# Designing a minibinder for an Aspergillus crystallin-domain protein

The target was a beta/gamma crystallin 'Greek key' domain-containing protein from Aspergillus.

Target sequence: MRSSSFLILATALLPSAFARILSEVGTLYSGPNANGYKQWAKIDGRCRRLNPRLAENVGSLYIGEGASCDLFEDTRCEKYVYEVKPTGEDNLFDSGVGYISNSVRCDYFKDVYRVQDF

Starting binder: DERFEQLAQALRQLLENLRYNERKLERYEREGGASEEDIRNLRNWIAYLTKVFREILEQLRAIPPETEEQRRAVEEYGRDLEYFARKFLGQ

The predicted pose of the binder on its target:
């Protein structure tokens, strides 16, 4: 049995509304098309260093409507590389962005006065 | 046993969200007020959620069901996946 990162995450995700959580985070995957190891980045405008499994190895990223995630070459969100817009990108390796990203910052669009239905 | 129920709960919540977003997409397409970008983004979001549903169902299927009710639930989730995958993933 290969180590399954999802198995570990599923054990940690006790009784919250799982589908609702997906609308509150950017989800980064080490492989394209939502494959491989994943890391969540809360949509709160704070810089998050990528987990070692995702550092310079971001294959895909998904984010719901009303928000976006910026990817950075450094670990402190200072060297901007790329913005992932709704609803994400299935393959960040095609552009090379996924091979050089080391931190992420996700935030809601400014002046969103009407909350979209979730 | 508890892991089975945790995964099943995640699938139920995700299915509810998939159905909600599918109804929203149908409204967008029927009423004509949404932009092409909005429609494309919503379709892509549903496609993503369908991929998540598939992954969780794969993990659930790796756990032997302890009851007939559990086995039937897994079969029903399989049919739900087939529907969304055919419609949104081109399968």

All structures and effects described here came from computational prediction and may not reflect real binding.

## The target-facing side of helix 2

Trial 1 applied Q9E, E36P and Y48K to the starting design, the first baseline, and gave a large predicted loss. Binder Y48 had hydrogen-bonded to target Y29 and rested against Y29, A34 and Y62. The variant could not be placed reliably, so its contacts were unknown. Lysine's lack of an aromatic face was one plausible cause, and proline's disruption of helices another.

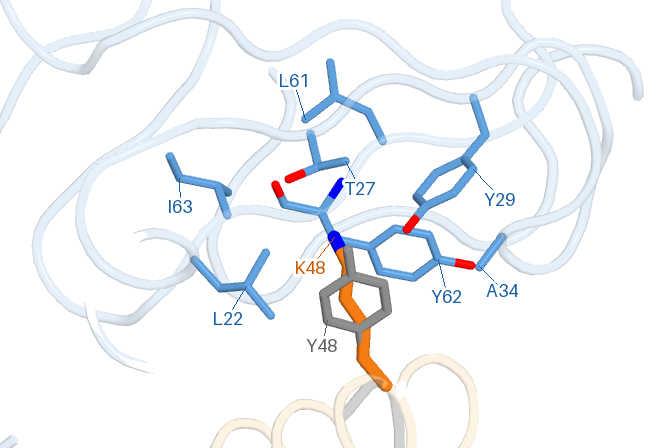
Y48K overlaid on the baseline near target Y29, A34 and Y62, with the old side chain gray, the new one orange and target residues blue. Here and below, any dashes link polar atoms that lie close in one sampled model; only those that persist from model to model count as bonds in the text.

Trial 2, with K24R, N41H and W45V, was predicted to weaken binding. Binder W45 had lain against target L22, I63, G64 and T87, whereas the smaller valine met Y62 and F118 in a shifted pose. H41 hydrogen-bonded to target T87 and D90, and R24 to the backbone of target F118. However, the binder lost its Y48 hydrogen bond, its K51 salt bridge to target D90 and its V52 contact with target F18. The new bonds apparently did not compensate.

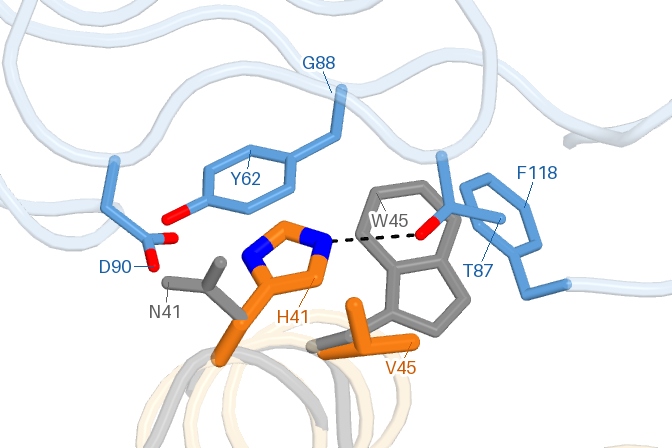
W45V and N41H near target Y62, T87, D90 and F118, with the old binder overlaid on the new pose.

In trial 3, N41V, N44T and W45Q brought a large predicted loss. No dependable complex emerged. Glutamine put a polar amide in place of the broad tryptophan ring, while valine and threonine, both branched close to the backbone, may have suited helix 2 poorly.

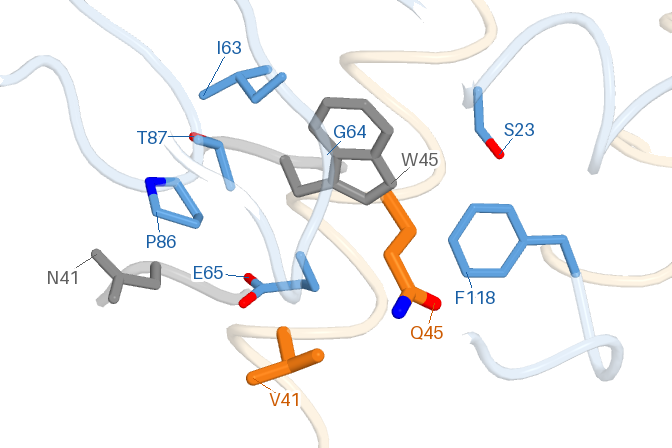
W45Q and N41V near target I63, G64, E65 and T87.

## Contacts along both helices

Trial 4 combined Y20S, D38K and Q59L for a predicted gain. Binder D38 had sat near the acidic target E65, and its replacement, K38, formed a salt bridge with target D117. S20 gave up the tyrosine's contacts with target D117 and F118, while position 59 made no lasting contact before or after. As the pose shifted, binder E55 paired with the target's own K38. Better charge matching may have helped, although no replacement was tested alone. All three entered the baseline.

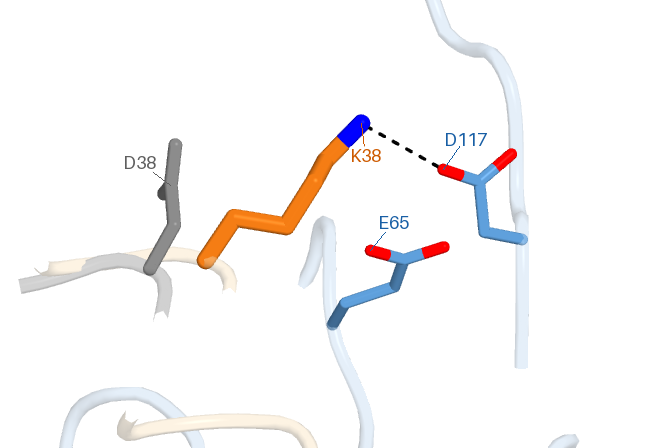
D38K beside target E65 and D117.

A large predicted loss followed L14F, Y48P and E55D in trial 5. The binder's position became uncertain. Proline removed the ring that had met target Y29 and Y62, and probably distorted helix 2. The replacements also put more bulk beside target F18 and shortened the acid that had reached target K38.

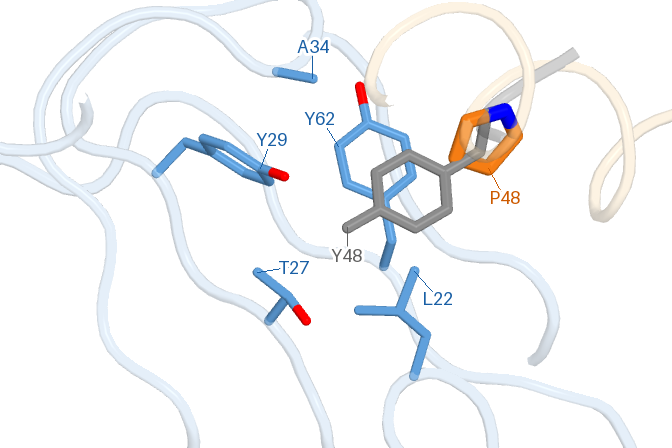
Y48P overlaid on the baseline near target Y29, A34 and Y62.

Trial 6 introduced Q13E, K38Q and E55N and was predicted to strengthen binding. Binder Q13 had hydrogen-bonded to the backbone of target F18, and E13 engaged the backbones of both S16 and F18. A carboxylate is a good acceptor for exposed backbone NH groups, which could explain the fit. N55 exchanged a salt bridge for a hydrogen bond to the backbone of target A34, and binder N41 gained one to target E65. Q38 lost the bridge to target D117, so that pairing was evidently dispensable. This variant became the baseline.

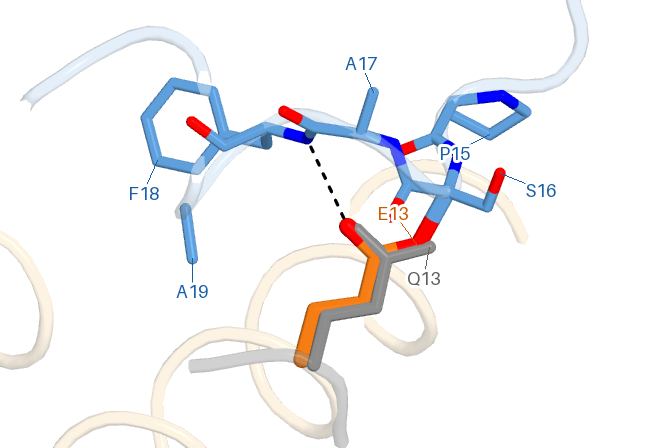
Q13E beside target S16, A17 and F18.

## Binder positions 13, 45 and 48 and their surroundings

For E13H, K24N and N41Y in trial 7, the result was a large predicted loss. No pose was trustworthy. Histidine lacked the carboxylate that had engaged the target backbone, asparagine could not keep binder K24's salt bridge to target D117, and tyrosine added bulk beside target E65 and T87. Any of these could have contributed.

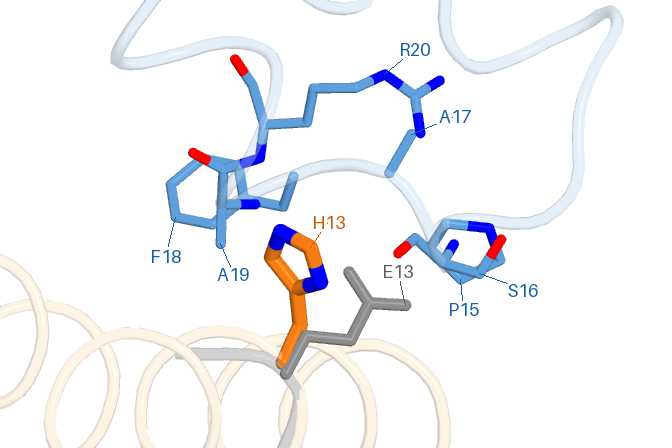
E13H overlaid on the baseline near target S16, F18 and A19.

Trial 8 tested R3K, E13Y and W45A, which were predicted to weaken binding greatly. Binder R3 had made no persistent contact, so the other replacements were likelier reasons for the unresolved pose. Tyrosine put a ring where an acid had met the target backbone, and alanine was far too small to span target L22, I63, G64, T87 and F118.

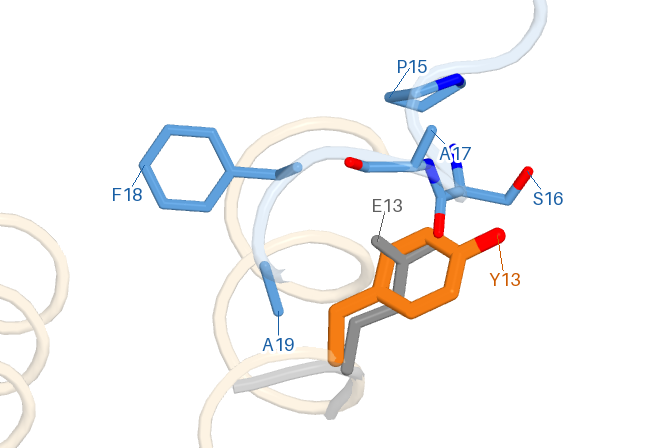
E13Y overlaid on the baseline near target S16, A17 and F18.

N41L, Y48L and N55E made trial 9 a large predicted loss. The model found no convincing arrangement. Leucine side chains cannot hydrogen-bond, so the links from binder positions 41 and 48 to target E65 and Y29 could not survive. E55 had been present in earlier baselines, making it a less likely cause.

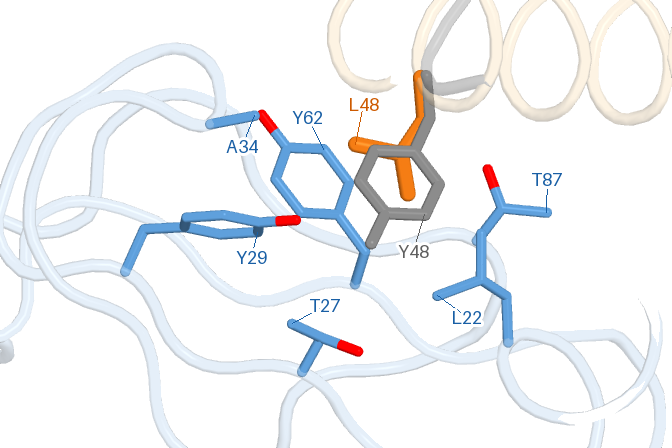
Y48L overlaid on the baseline near target Y29, A34 and Y62.

Trial 10 brought together Y28P, W45V and N55I, with a large predicted loss. Valine at position 45 had allowed a shifted pose in trial 2, but here none was credible. The different baseline, a proline in helix 1, or isoleucine's inability to keep the side-chain bond to target A34 might have accounted for the difference.

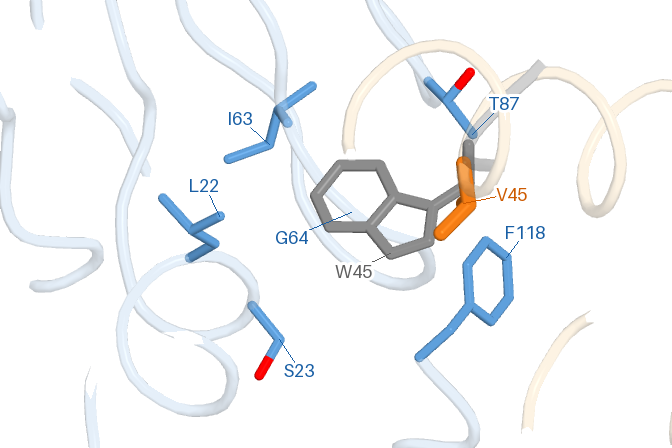
W45V overlaid on the baseline near target L22, I63, T87 and F118.

Q9V, W45M and Y48M, in trial 11, were predicted to weaken binding sharply. Binder Q9 had touched target P15, but the two rings had covered much more surface. Methionine is hydrophobic yet flexible and narrow, so the lack of a settled pose suggested that hydrophobicity alone might not replace flat, rigid side chains.

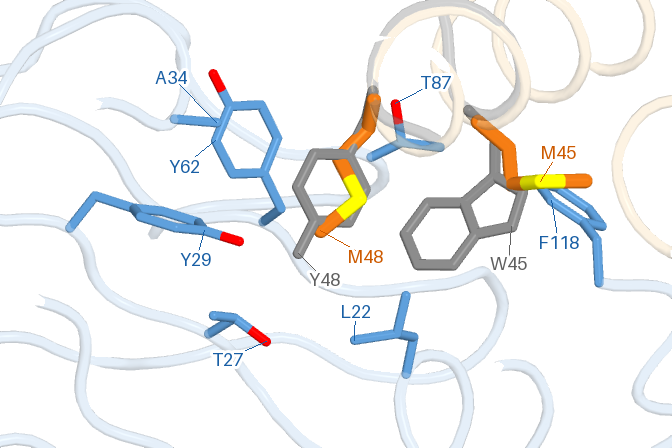
W45M and Y48M overlaid on the baseline near target L22, Y29, Y62 and F118.

Trial 12 carried R3Q, E13I and Y48R and produced a large predicted loss. The complex was poorly defined. Isoleucine offered no side-chain partner for the backbones of target S16 and F18. Arginine has a flat end group, but it brought charge and flexibility to the site between target Y29 and Y62.

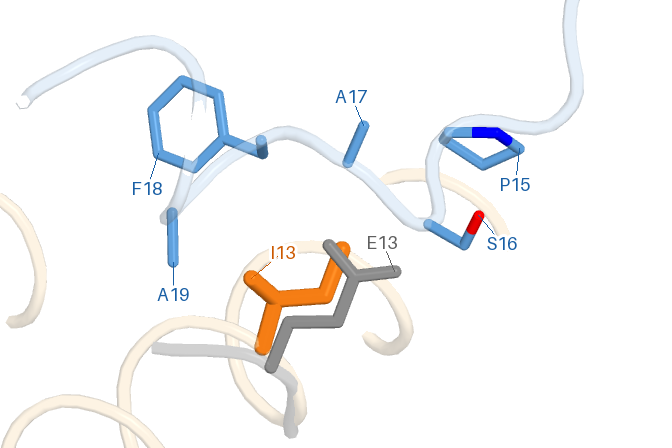
E13I overlaid on the baseline near target S16, A17 and F18.

With E13R, K24E and L49I, trial 13 was predicted to weaken binding substantially. The binder had no clear placement. Arginine turned position 13 from a hydrogen-bond acceptor into a donor, and E24 would probably have repelled target D117. Binder L49 had only grazed target L22, so the charge reversals seemed the likelier causes.

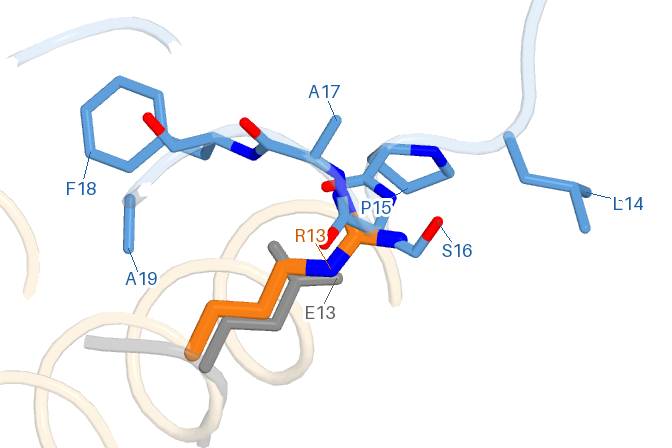
E13R overlaid on the baseline near target P15, S16 and F18.

The replacements in trial 14 were W45S, Y48F and R54Y, and they gave a large predicted loss. No reliable pose remained. Phenylalanine kept the ring at position 48 but lacked the hydroxyl for bonding to target Y29. Because serine simultaneously removed the tryptophan's broad contact, and tyrosine changed the edge near target N33 and N35, the hydroxyl's own value stayed unknown.

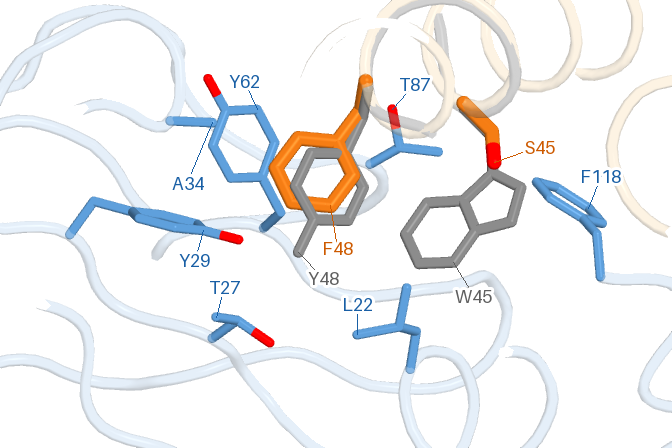
W45S and Y48F overlaid on the baseline near target L22, Y29, Y62 and T87.

## The rim and neighboring positions

Trial 15, comprising Q6R, L14Q and N41K, left predicted binding about the same. Binder K41 replaced asparagine's hydrogen bond to target E65 with a salt bridge and still touched T87. Q14 rested against target F18, and position 6 stayed out of steady contact. An exposed charge pair may be worth little more than a neutral hydrogen bond, since water competes for both partners. The baseline was kept.

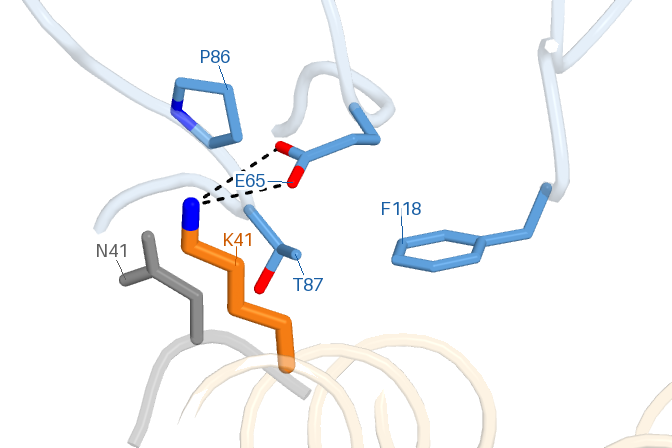
N41K beside target E65, P86 and T87.

Trial 16 paired K24R and N44R with Y48N for a large predicted loss. Its binding mode was unresolved. R24 retained the positive charge suited to target D117, while R44 added bulk near target T87. Asparagine could still hydrogen-bond, but probably could not cover target Y29, A34 and Y62 as tyrosine had.

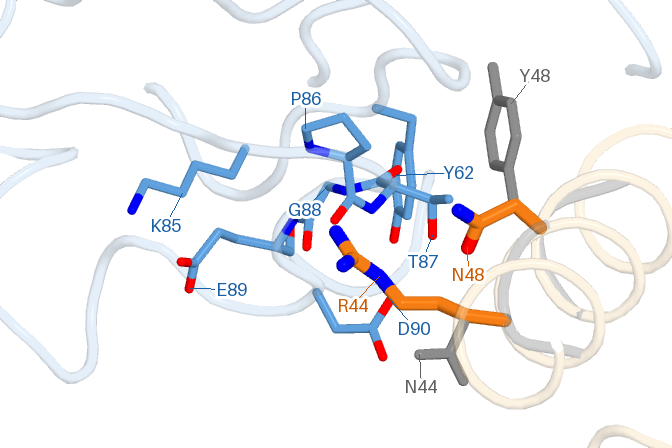
Y48N and N44R overlaid on the baseline near target Y62, T87 and D90.

In trial 17, A10K, N17S and Y28K were predicted to weaken binding greatly. Binder A10 had sat against target F18, and N17 against target A19. With no well-supported pose, the cause could only be inferred: lysine may have crowded a close hydrophobic contact, and serine may have fallen short of A19.

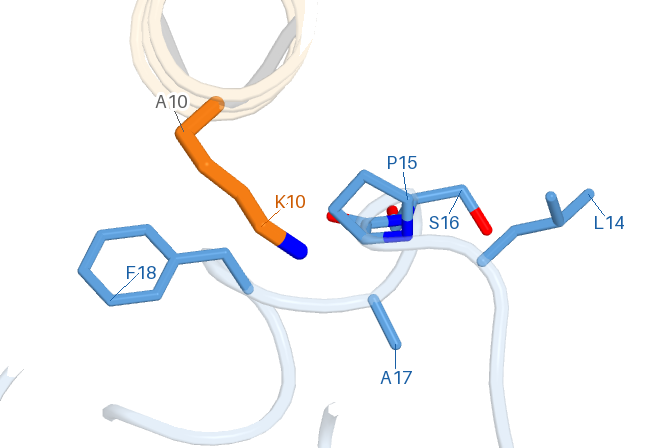
A10K overlaid on the baseline near target P15, S16 and F18.

Trial 18 made N21Y, K51R and L59Q, resulting in a large predicted loss. The model could not position the variant with confidence, and the old contacts did not clearly explain why. Arginine preserved the charge that had paired binder K51 with target D90, and Q59 restored a starting residue. Tyrosine might have crowded target D117 and F118, which binder N21 had only brushed.

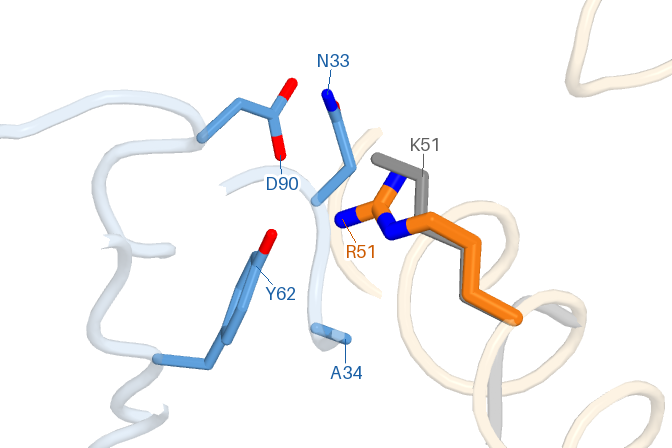
K51R overlaid on the baseline near target N33, A34, Y62 and D90.

## What the target wants from a binder

The best design came from trial 6, carrying Q13E, Y20S, D38Q, E55N and Q59L relative to the start. It represented a large predicted gain overall, with a confidently modelled interface.

Final binder: DERFEQLAQALRELLENLRSNERKLERYEREGGASEEQIRNLRNWIAYLTKVFRNILELLRAIPPETEEQRRAVEEYGRDLEYFARKFLGQ

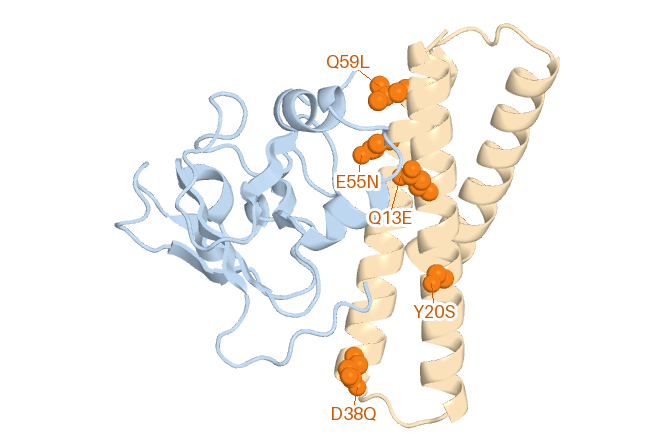
The final complex, with the target pale blue, the binder pale orange and side chains that differ from the start as orange spheres.

The predictions favored two large aromatic side chains on binder helix 2: W45 across target L22, I63, G64, T87 and F118, and Y48 against target Y29, A34 and Y62. Every trial replacing either was a predicted loss, although each included other replacements. Target F18 was accommodated by a small binder A10 and the hydrophobic V52 and I56.

Around these contacts, the predictions favored well-placed polar groups: binder E13 for the backbones of target S16 and F18, N55 for the backbone of A34, and N41 or K41 for E65. Binder K24 and K51 supplied positive charges opposite target D117 and D90.

The patterns they disfavored were replacing either aromatic anchor, placing proline in the helices, crowding position 10, putting an acid opposite target D117, and giving position 13 an aromatic, hydrophobic or positive side chain.